Q: The target is Streptococcus CRISPR-associated endonuclease Cas1, possibly one domain: MFNDILNQSGFSFVKRTKRPPRDPLNALISFCNTILYSRVLRLIWQARLDPEIGVLHASNNRPYSLHLDFADYMKPVIVDRVILSLINKHQINATEHFEEREDGSFYLNLEGKYIVLRSFEDKLQTRLVMGGSTYTYAQLIQHDIRQFKRILQQDGDLKRLKPYKYY

The starting minibinder has 72 residues: DDDEEWFWWFVRELVRKVERQARRNGFHDDAMERMIRRFRRSNSPEDMVDVIEGFILYLAMNDFFDFDFFDR

Co-folded model of the target and the binder:
Amino acid sequence: MFNDILNQSGFSFVKRTKRPPRDPLNALISFCNTILYSRVLRLIWQARLDPEIGVLHASNNRPYSLHLDFADYMKPVIVDRVILSLINKHQINATEHFEEREDGSFYLNLEGKYIVLRSFEDKLQTRLVMGGSTYTYAQLIQHDIRQFKRILQQDGDLKRLKPYKYY
Amino acid sequence: DDDEEWFWWFVRELVRKVERQARRNGFHDDAMERMIRRFRRSNSPEDMVDVIEGFILYLAMNDFFDFDFFDR
Repeated sequence: MFNDILNQSGFSFVKRTKRPPRDPLNALISFCNTILYSRVLRLIWQARLDPEIGVLHASNNRPYSLHLDFADYMKPVIVDRVILSLINKHQINATEHFEEREDGSFYLNLEGKYIVLRSFEDKLQTRLVMGGSTYTYAQLIQHDIRQFKRILQQDGDLKRLKPYKYY
Repeated sequence: DDDEEWFWWFVRELVRKVERQARRNGFHDDAMERMIRRFRRSNSPEDMVDVIEGFILYLAMNDFFDFDFFDR
């Protein structure tokens, strides 16, 4: 994790803590990851409904494995970028947007949750121009889901996956 | 087709596991019950996906996340 940048922002990261999160950054990560998993499910379903993408689910793959594998692959692409953008633009603040509970756990407050959700949705609706056509980030992620499945069906070498640059 | 039925099975299992974890941790309210009932009554794949997406978001908004099901 990019601790030097985070330390300058008033956030710090020592280790990943869950159930419950023990600092504001861990709370932010946990919230973002849950949103990501929900969105990946939607995108996989949408990719399955497109006749051009019907091959995605034709394999004997285990659906939970594919869903979880792709979500984990997308965490640095989506979650880390959303978190860094929020922190670098001073849109989220470790003291203003979090609550410490009596047991020492941390959670986003309501304002912080809406800020994160808005940033997440804005990232997914970001438009990129490719070859004279415009595509959303969400559409490019659907393409990556199709490529991910093809690679797993052939040899399982995820290093061959070439996702588009996401901002 | 078989791929559609497989996806239905996956979504139903996901809802069941997420609900079970929420209940084990003491989270159970009328809104959750309404969402689960809507899911079970759905005849449309699109509607089922809408419901589970909203269900997971609802849980996250209530500080209920880091589900065991998402661990490997």

What does the site look like?

A: The target offers a helix carrying F31, L41, R42 and W45, a basic loop with R16, K18 and R19, and nearby Y64 and K113. The binder meets it with its first and third helices and an acidic, aromatic tail. Every structure and effect here is computed, without experimental confirmation.

Q: Binder D66 pairs with target R16 and hydrogen-bonds to S30. Does D66->G retain less affinity than the start?

A: Yes, less is predicted. Glycine only grazes target K18 and R19, probably missing the carboxylate that anchored the tail.

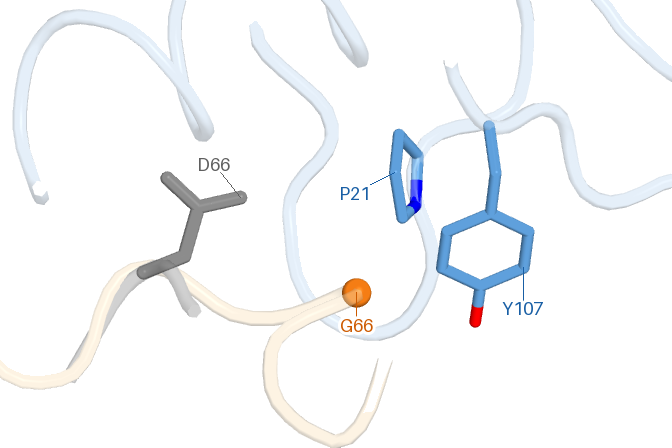
D66->G near target P21 and Y107, with the old side chain gray, the new orange and target residues blue. The close-ups each come from a single predicted structure, whose polar contacts are dashed; the description keeps to bonds found in a majority of the models.

Q: Binder F10 touches target L41, Y64 and H67; binder P45, target W45; binder F65, target P21 and Y107. Is F10->T/P45->W/F65->L a gain or a loss?

A: Seemingly a wash in the model. The binder shifts, bringing its threonine to target P51 and tryptophan to R48, perhaps offsetting lost packing.

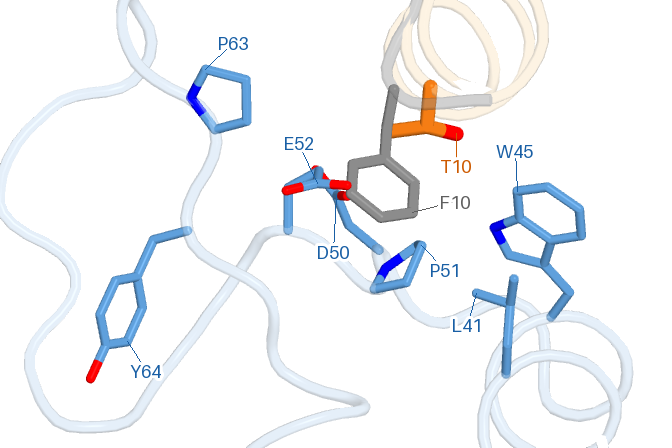
F10->T near target L41, P51 and Y64.

Q: Binder F7 lies against target L41 and W45, while binder D50 pairs with target R42. Is F7->A/D50->E favourable?

A: No, unfavourable as modelled. Alanine keeps only target W45, and glutamate finds no steady partner. Either loss could matter.

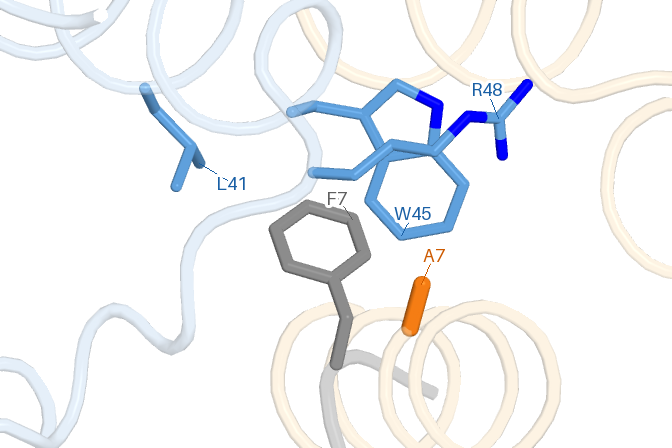
F7->A near target L41, W45 and R48.

Q: Binder V49 touches target R42 and W45, beside the D50 salt bridge. Which way does affinity move with V49->L/D50->T?

A: Upward, by prediction, making this the running best. Leucine also reaches target L41, and threonine hydrogen-bonds to R42. Fuller hydrophobic packing may help, though the swaps aren't separated.

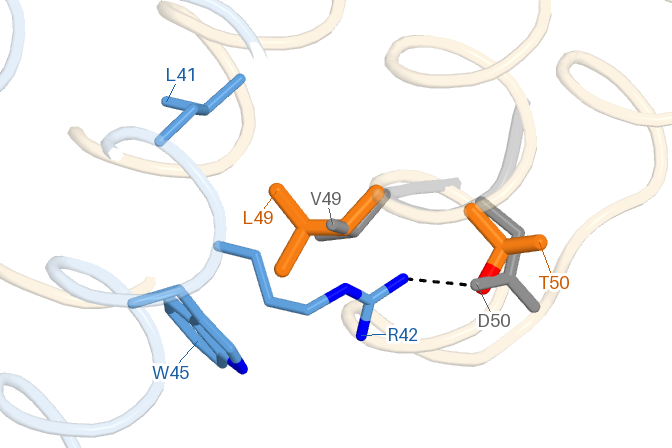
V49->L/D50->T near target L41, R42 and W45.

Q: Binder E5 has no steady contact, L57 meets target L117, and F70 meets target Y37, H67 and L68. Does E5->R/L57->M/F70->Y make it stick better?

A: No, predicted binding is far worse. The pose moves and tyrosine loses target H67, but these modest contact changes hardly explain the drop.

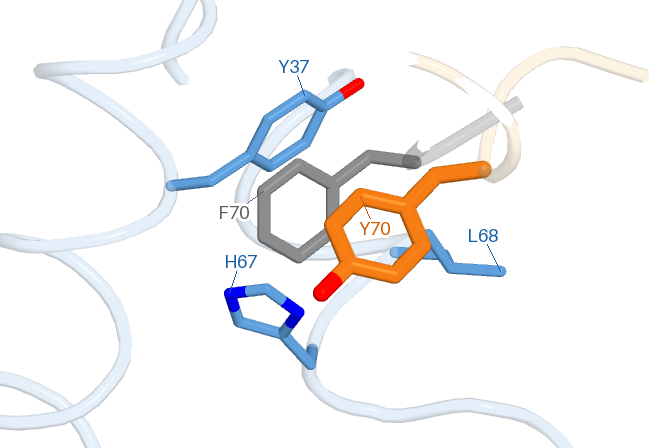
F70->Y near target Y37, H67 and L68.

Q: Binder D71 pairs with target K18. Would you keep D71->R or drop it?

A: Drop it; modelled binding suffers badly. Arginine pairs with target D72 but sits near K18, where like charges probably repel.

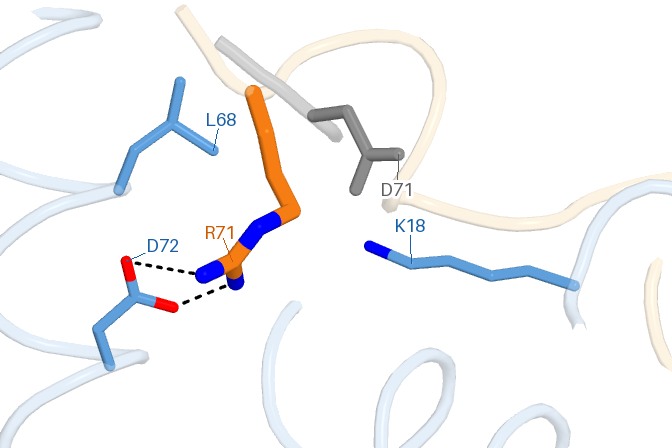
D71->R near target K18, L68 and D72.

Q: Binder W6 rests on target P63. Does W6->A retain less affinity than the running best?

A: No, it is predicted to hold more, and carries forward. Alanine just brushes target D50, while binder E4 and W8 reach target W45. Shedding bulk may let the first helix settle.

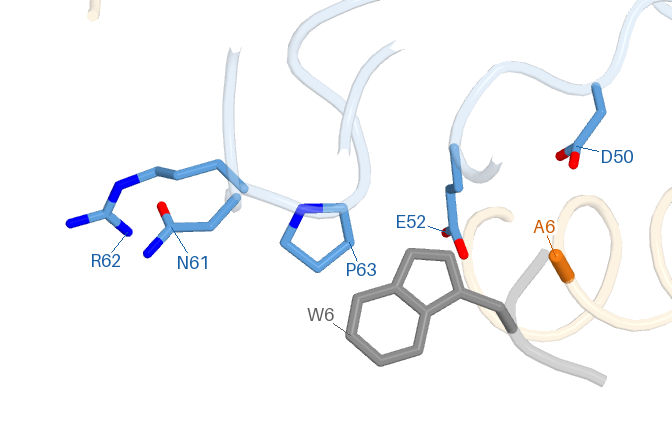
W6->A near target D50, E52 and P63.

Q: Binder D3 sits by the like-charged target D50, and binder L14 touches target L41. Is D3->N/L14->E a gain or a loss?

A: A large predicted loss. Asparagine stays beside target D50, but glutamate leaves L41 as the binder shifts. Putting charge on a hydrophobic patch is the likelier culprit.

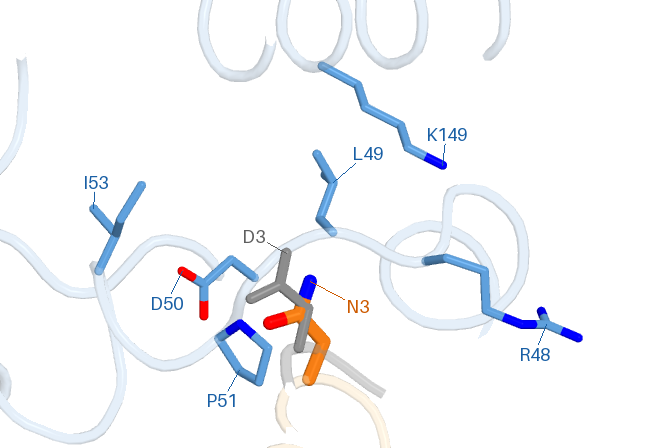
D3->N near target R48, D50 and P51.

Q: Binder D3 still faces target D50, V11 has no steady partner, and F65 touches target T34. Is D3->L/V11->Y/F65->G favourable?

A: Yes, favourable in the model, and the new running best. In a shifted pose, leucine lies against target R48 and D50, tyrosine grazes L41 and W45, and glycine's backbone hydrogen-bonds to T34. Relieving repulsion may contribute, but no swap is isolated.

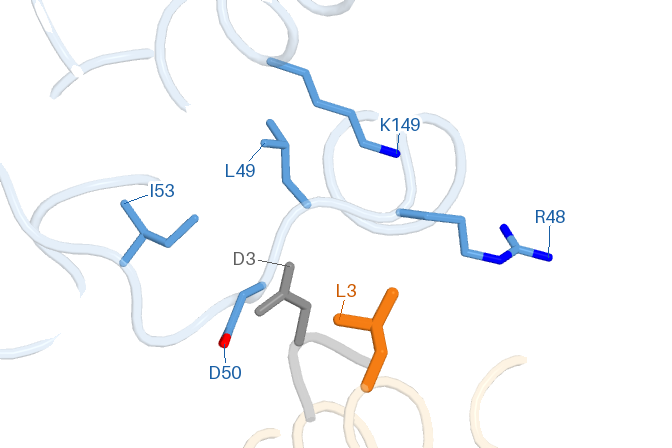
D3->L near target R48, L49 and D50.

Q: Binder F10 now touches target P51, Y64 and H67; binder L49 spans target L41, R42 and W45; binder D63 pairs with target R101 and K113. Where does affinity go with F10->L/L49->V/D63->Y?

A: Sharply downward, by prediction, with no reliable placement. Shrinking two hydrophobic side chains and removing an acid could each contribute.

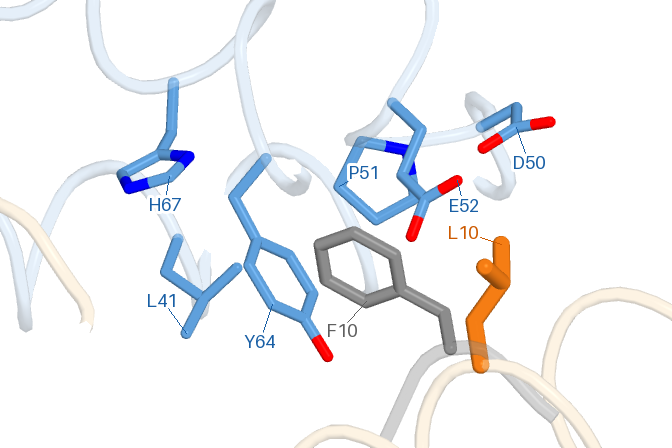
F10->L near target P51, Y64 and H67.

Q: At that same spot, does F10->W alone make it stick better?

A: No, computed binding is far worse. Tryptophan adds target L41, I44 and a hydrogen bond to Y64's backbone, while binder L14 loses Y64. Extra contacts don't explain a loss; crowding might.

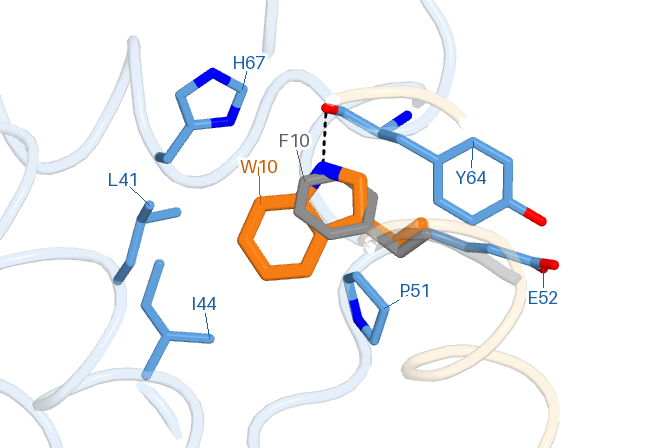
F10->W near target L41, I44 and Y64.

Q: Binder F7 nestles among target I44, W45, R48, L49 and P51, and binder A60 touches target F31. Keep or drop F7->L/A60->P?

A: Drop it; predicted binding suffers heavily, and no dependable pose emerges. Proline may disrupt the third helix, and leucine may underfill the pocket.

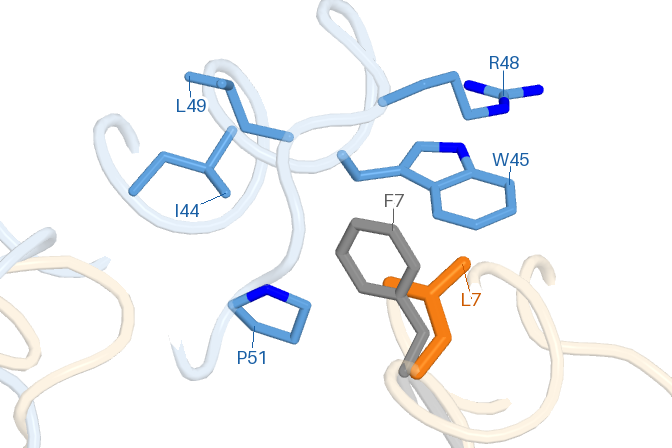
F7->L, laid onto the earlier pose, near target I44, W45 and P51.

Q: Binder E13 grazes target Y64, and D71 pairs with target K18. Does E13->D/D71->S retain less affinity?

A: No, about the same is predicted, so the running best stands. Aspartate has no steady contact and serine meets target L68. The K18 salt bridge seems dispensable here.

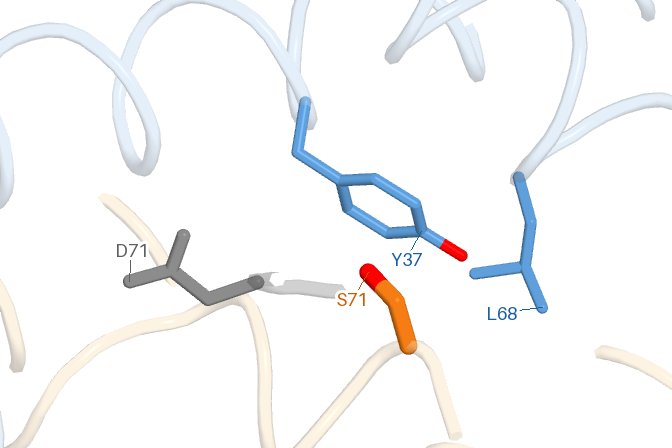
D71->S near target Y37 and L68.

Q: Returning to binder F10, against target P51, Y64 and H67, is F10->S a gain or a loss?

A: A large modelled loss. Serine hydrogen-bonds to target D50 but leaves Y64 and H67, and binder L3 and F7 lose contacts. This pose seems to need a phenyl-sized group, although threonine was tolerated in an earlier, different combination.

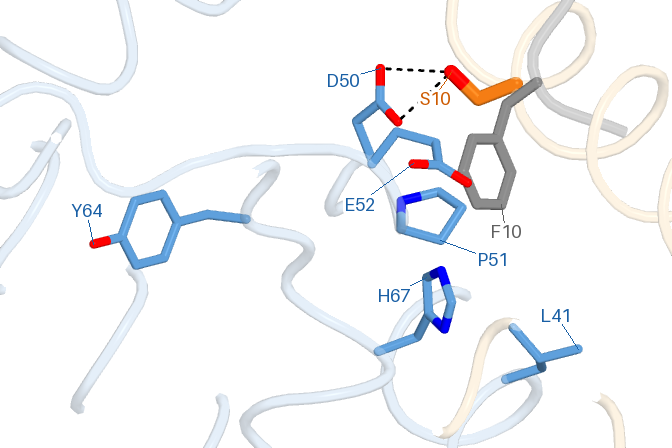
F10->S near target D50, P51 and Y64.

Q: Binder Y11 only brushes target L41 and W45. Is Y11->H favourable?

A: No, strongly unfavourable by prediction. Histidine has no steady contact, and binder F7 loses target I44 and P51. Tyrosine may help position its neighbours.

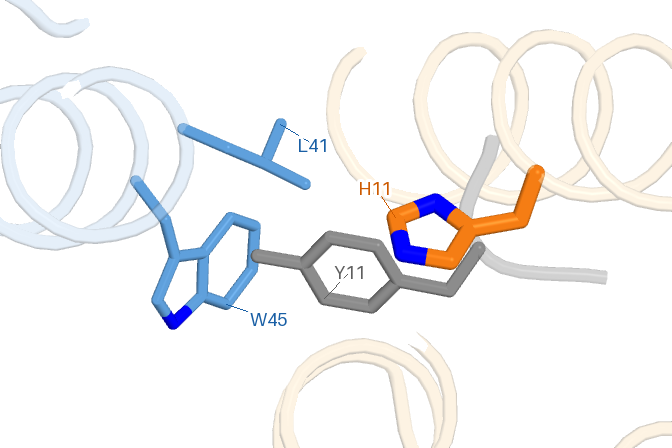
Y11->H near target L41 and W45.

Q: Binder L14 touches target L41 and Y64, and binder R72 pairs with target D69 and D72. Which way does affinity move with L14->F/R72->L?

A: It stays put in the model, as does the running best. Phenylalanine keeps both partners, while leucine only grazes target Y64. The terminal salt bridges may add little, or their loss is offset.

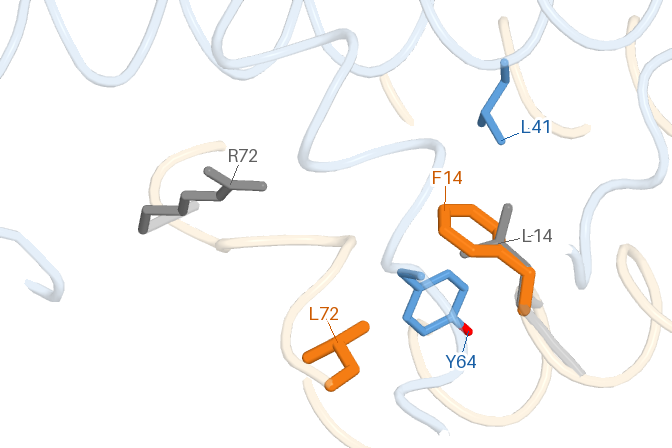
L14->F/R72->L near target L41 and Y64.

Q: Binder P45 touches target W45, binder E53 pairs with target R42, and binder I56 meets target S38. Does P45->L/E53->Q/I56->P make it stick better?

A: No, predicted binding is far worse, with no trustworthy placement. A mid-helix proline and the missing charge are both suspects.

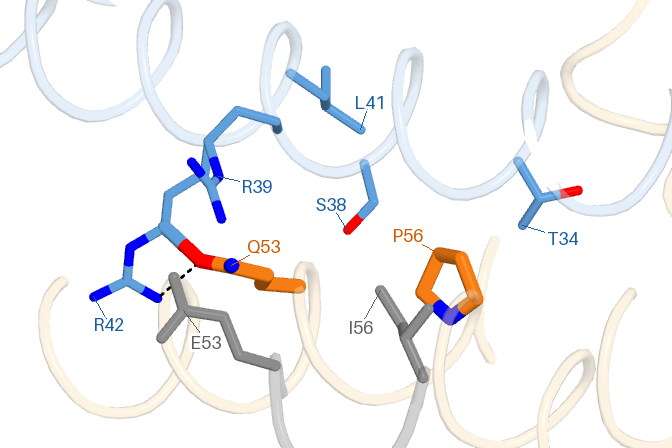
E53->Q/I56->P near target S38, R39 and R42.

Q: Binder Y11 and L14 border target L41, and D63 pairs with target R101 and K113. Keep or drop Y11->R/L14->V/D63->E?

A: Drop it; computed binding suffers greatly and the pose is unresolved. Losing tyrosine is a plausible cause, given the histidine result, but the other swaps may contribute.

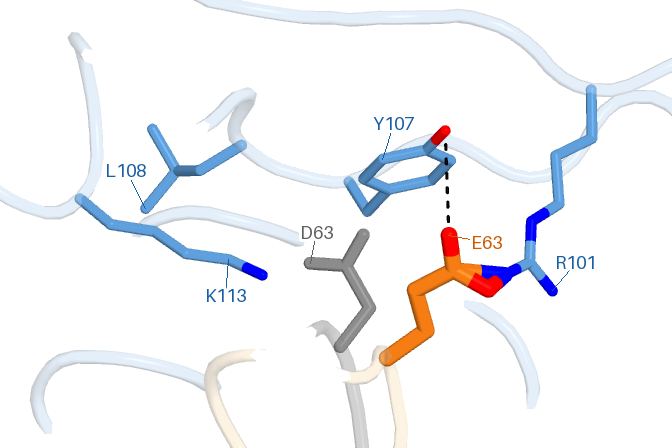
D63->E near target R101, Y107 and K113.

Q: Binder G65 hydrogen-bonds to target T34 through its backbone. Does G65->S retain less affinity?

A: No, it is predicted to hold more, and carries forward. Serine only brushes target S30 and T34, while binder F10 gains target L41 and binder F69 hydrogen-bonds to target R62. The benefit may be indirect, through a better-seated tail.

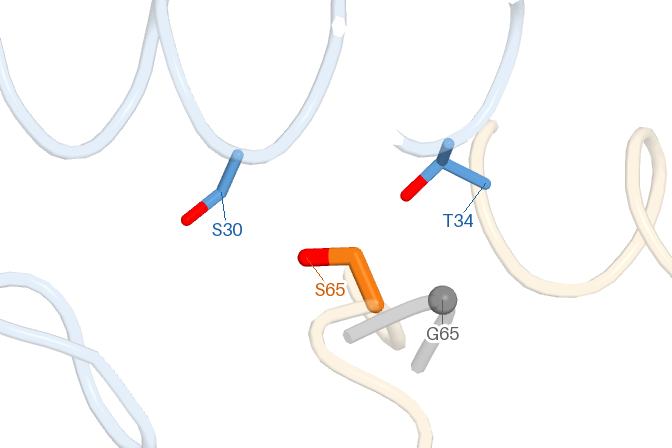
G65->S near target S30 and T34.

Q: Which design is best overall?

A: That last variant, with a confidently modelled interface and far better predicted binding than the start. It carries D3->L/W6->A/V11->Y/V49->L/D50->T/F65->S: DDLEEAFWWFYRELVRKVERQARRNGFHDDAMERMIRRFRRSNSPEDMLTVIEGFILYLAMNDFSDFDFFDR

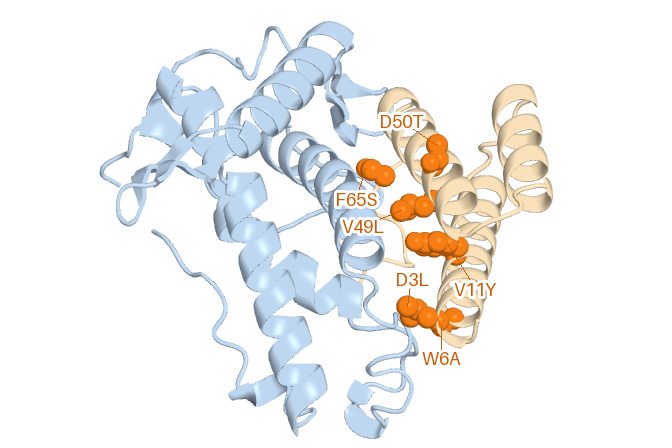
The final complex, target pale blue and binder pale orange, with changed side chains as orange spheres.

Q: What does this target want from a binder?

A: The predictions favour hydrophobic cover around target L41, W45, P51 and Y64: binder F7, F10, L49, and leucine or phenylalanine at 14, supported by Y11. Binder A60 and M61 cover target F31. They also favour binder acids facing the target's basic residues, with D66 at R16, D63 at R101 and K113, and E53 at R42, though only D66 is tested alone. Small side chains suit binder positions 6 and 65.

Avoid arginine at binder 71, and either tryptophan or serine at 10. Evidence from combined swaps also warns against charge at 14 and prolines within the third helix.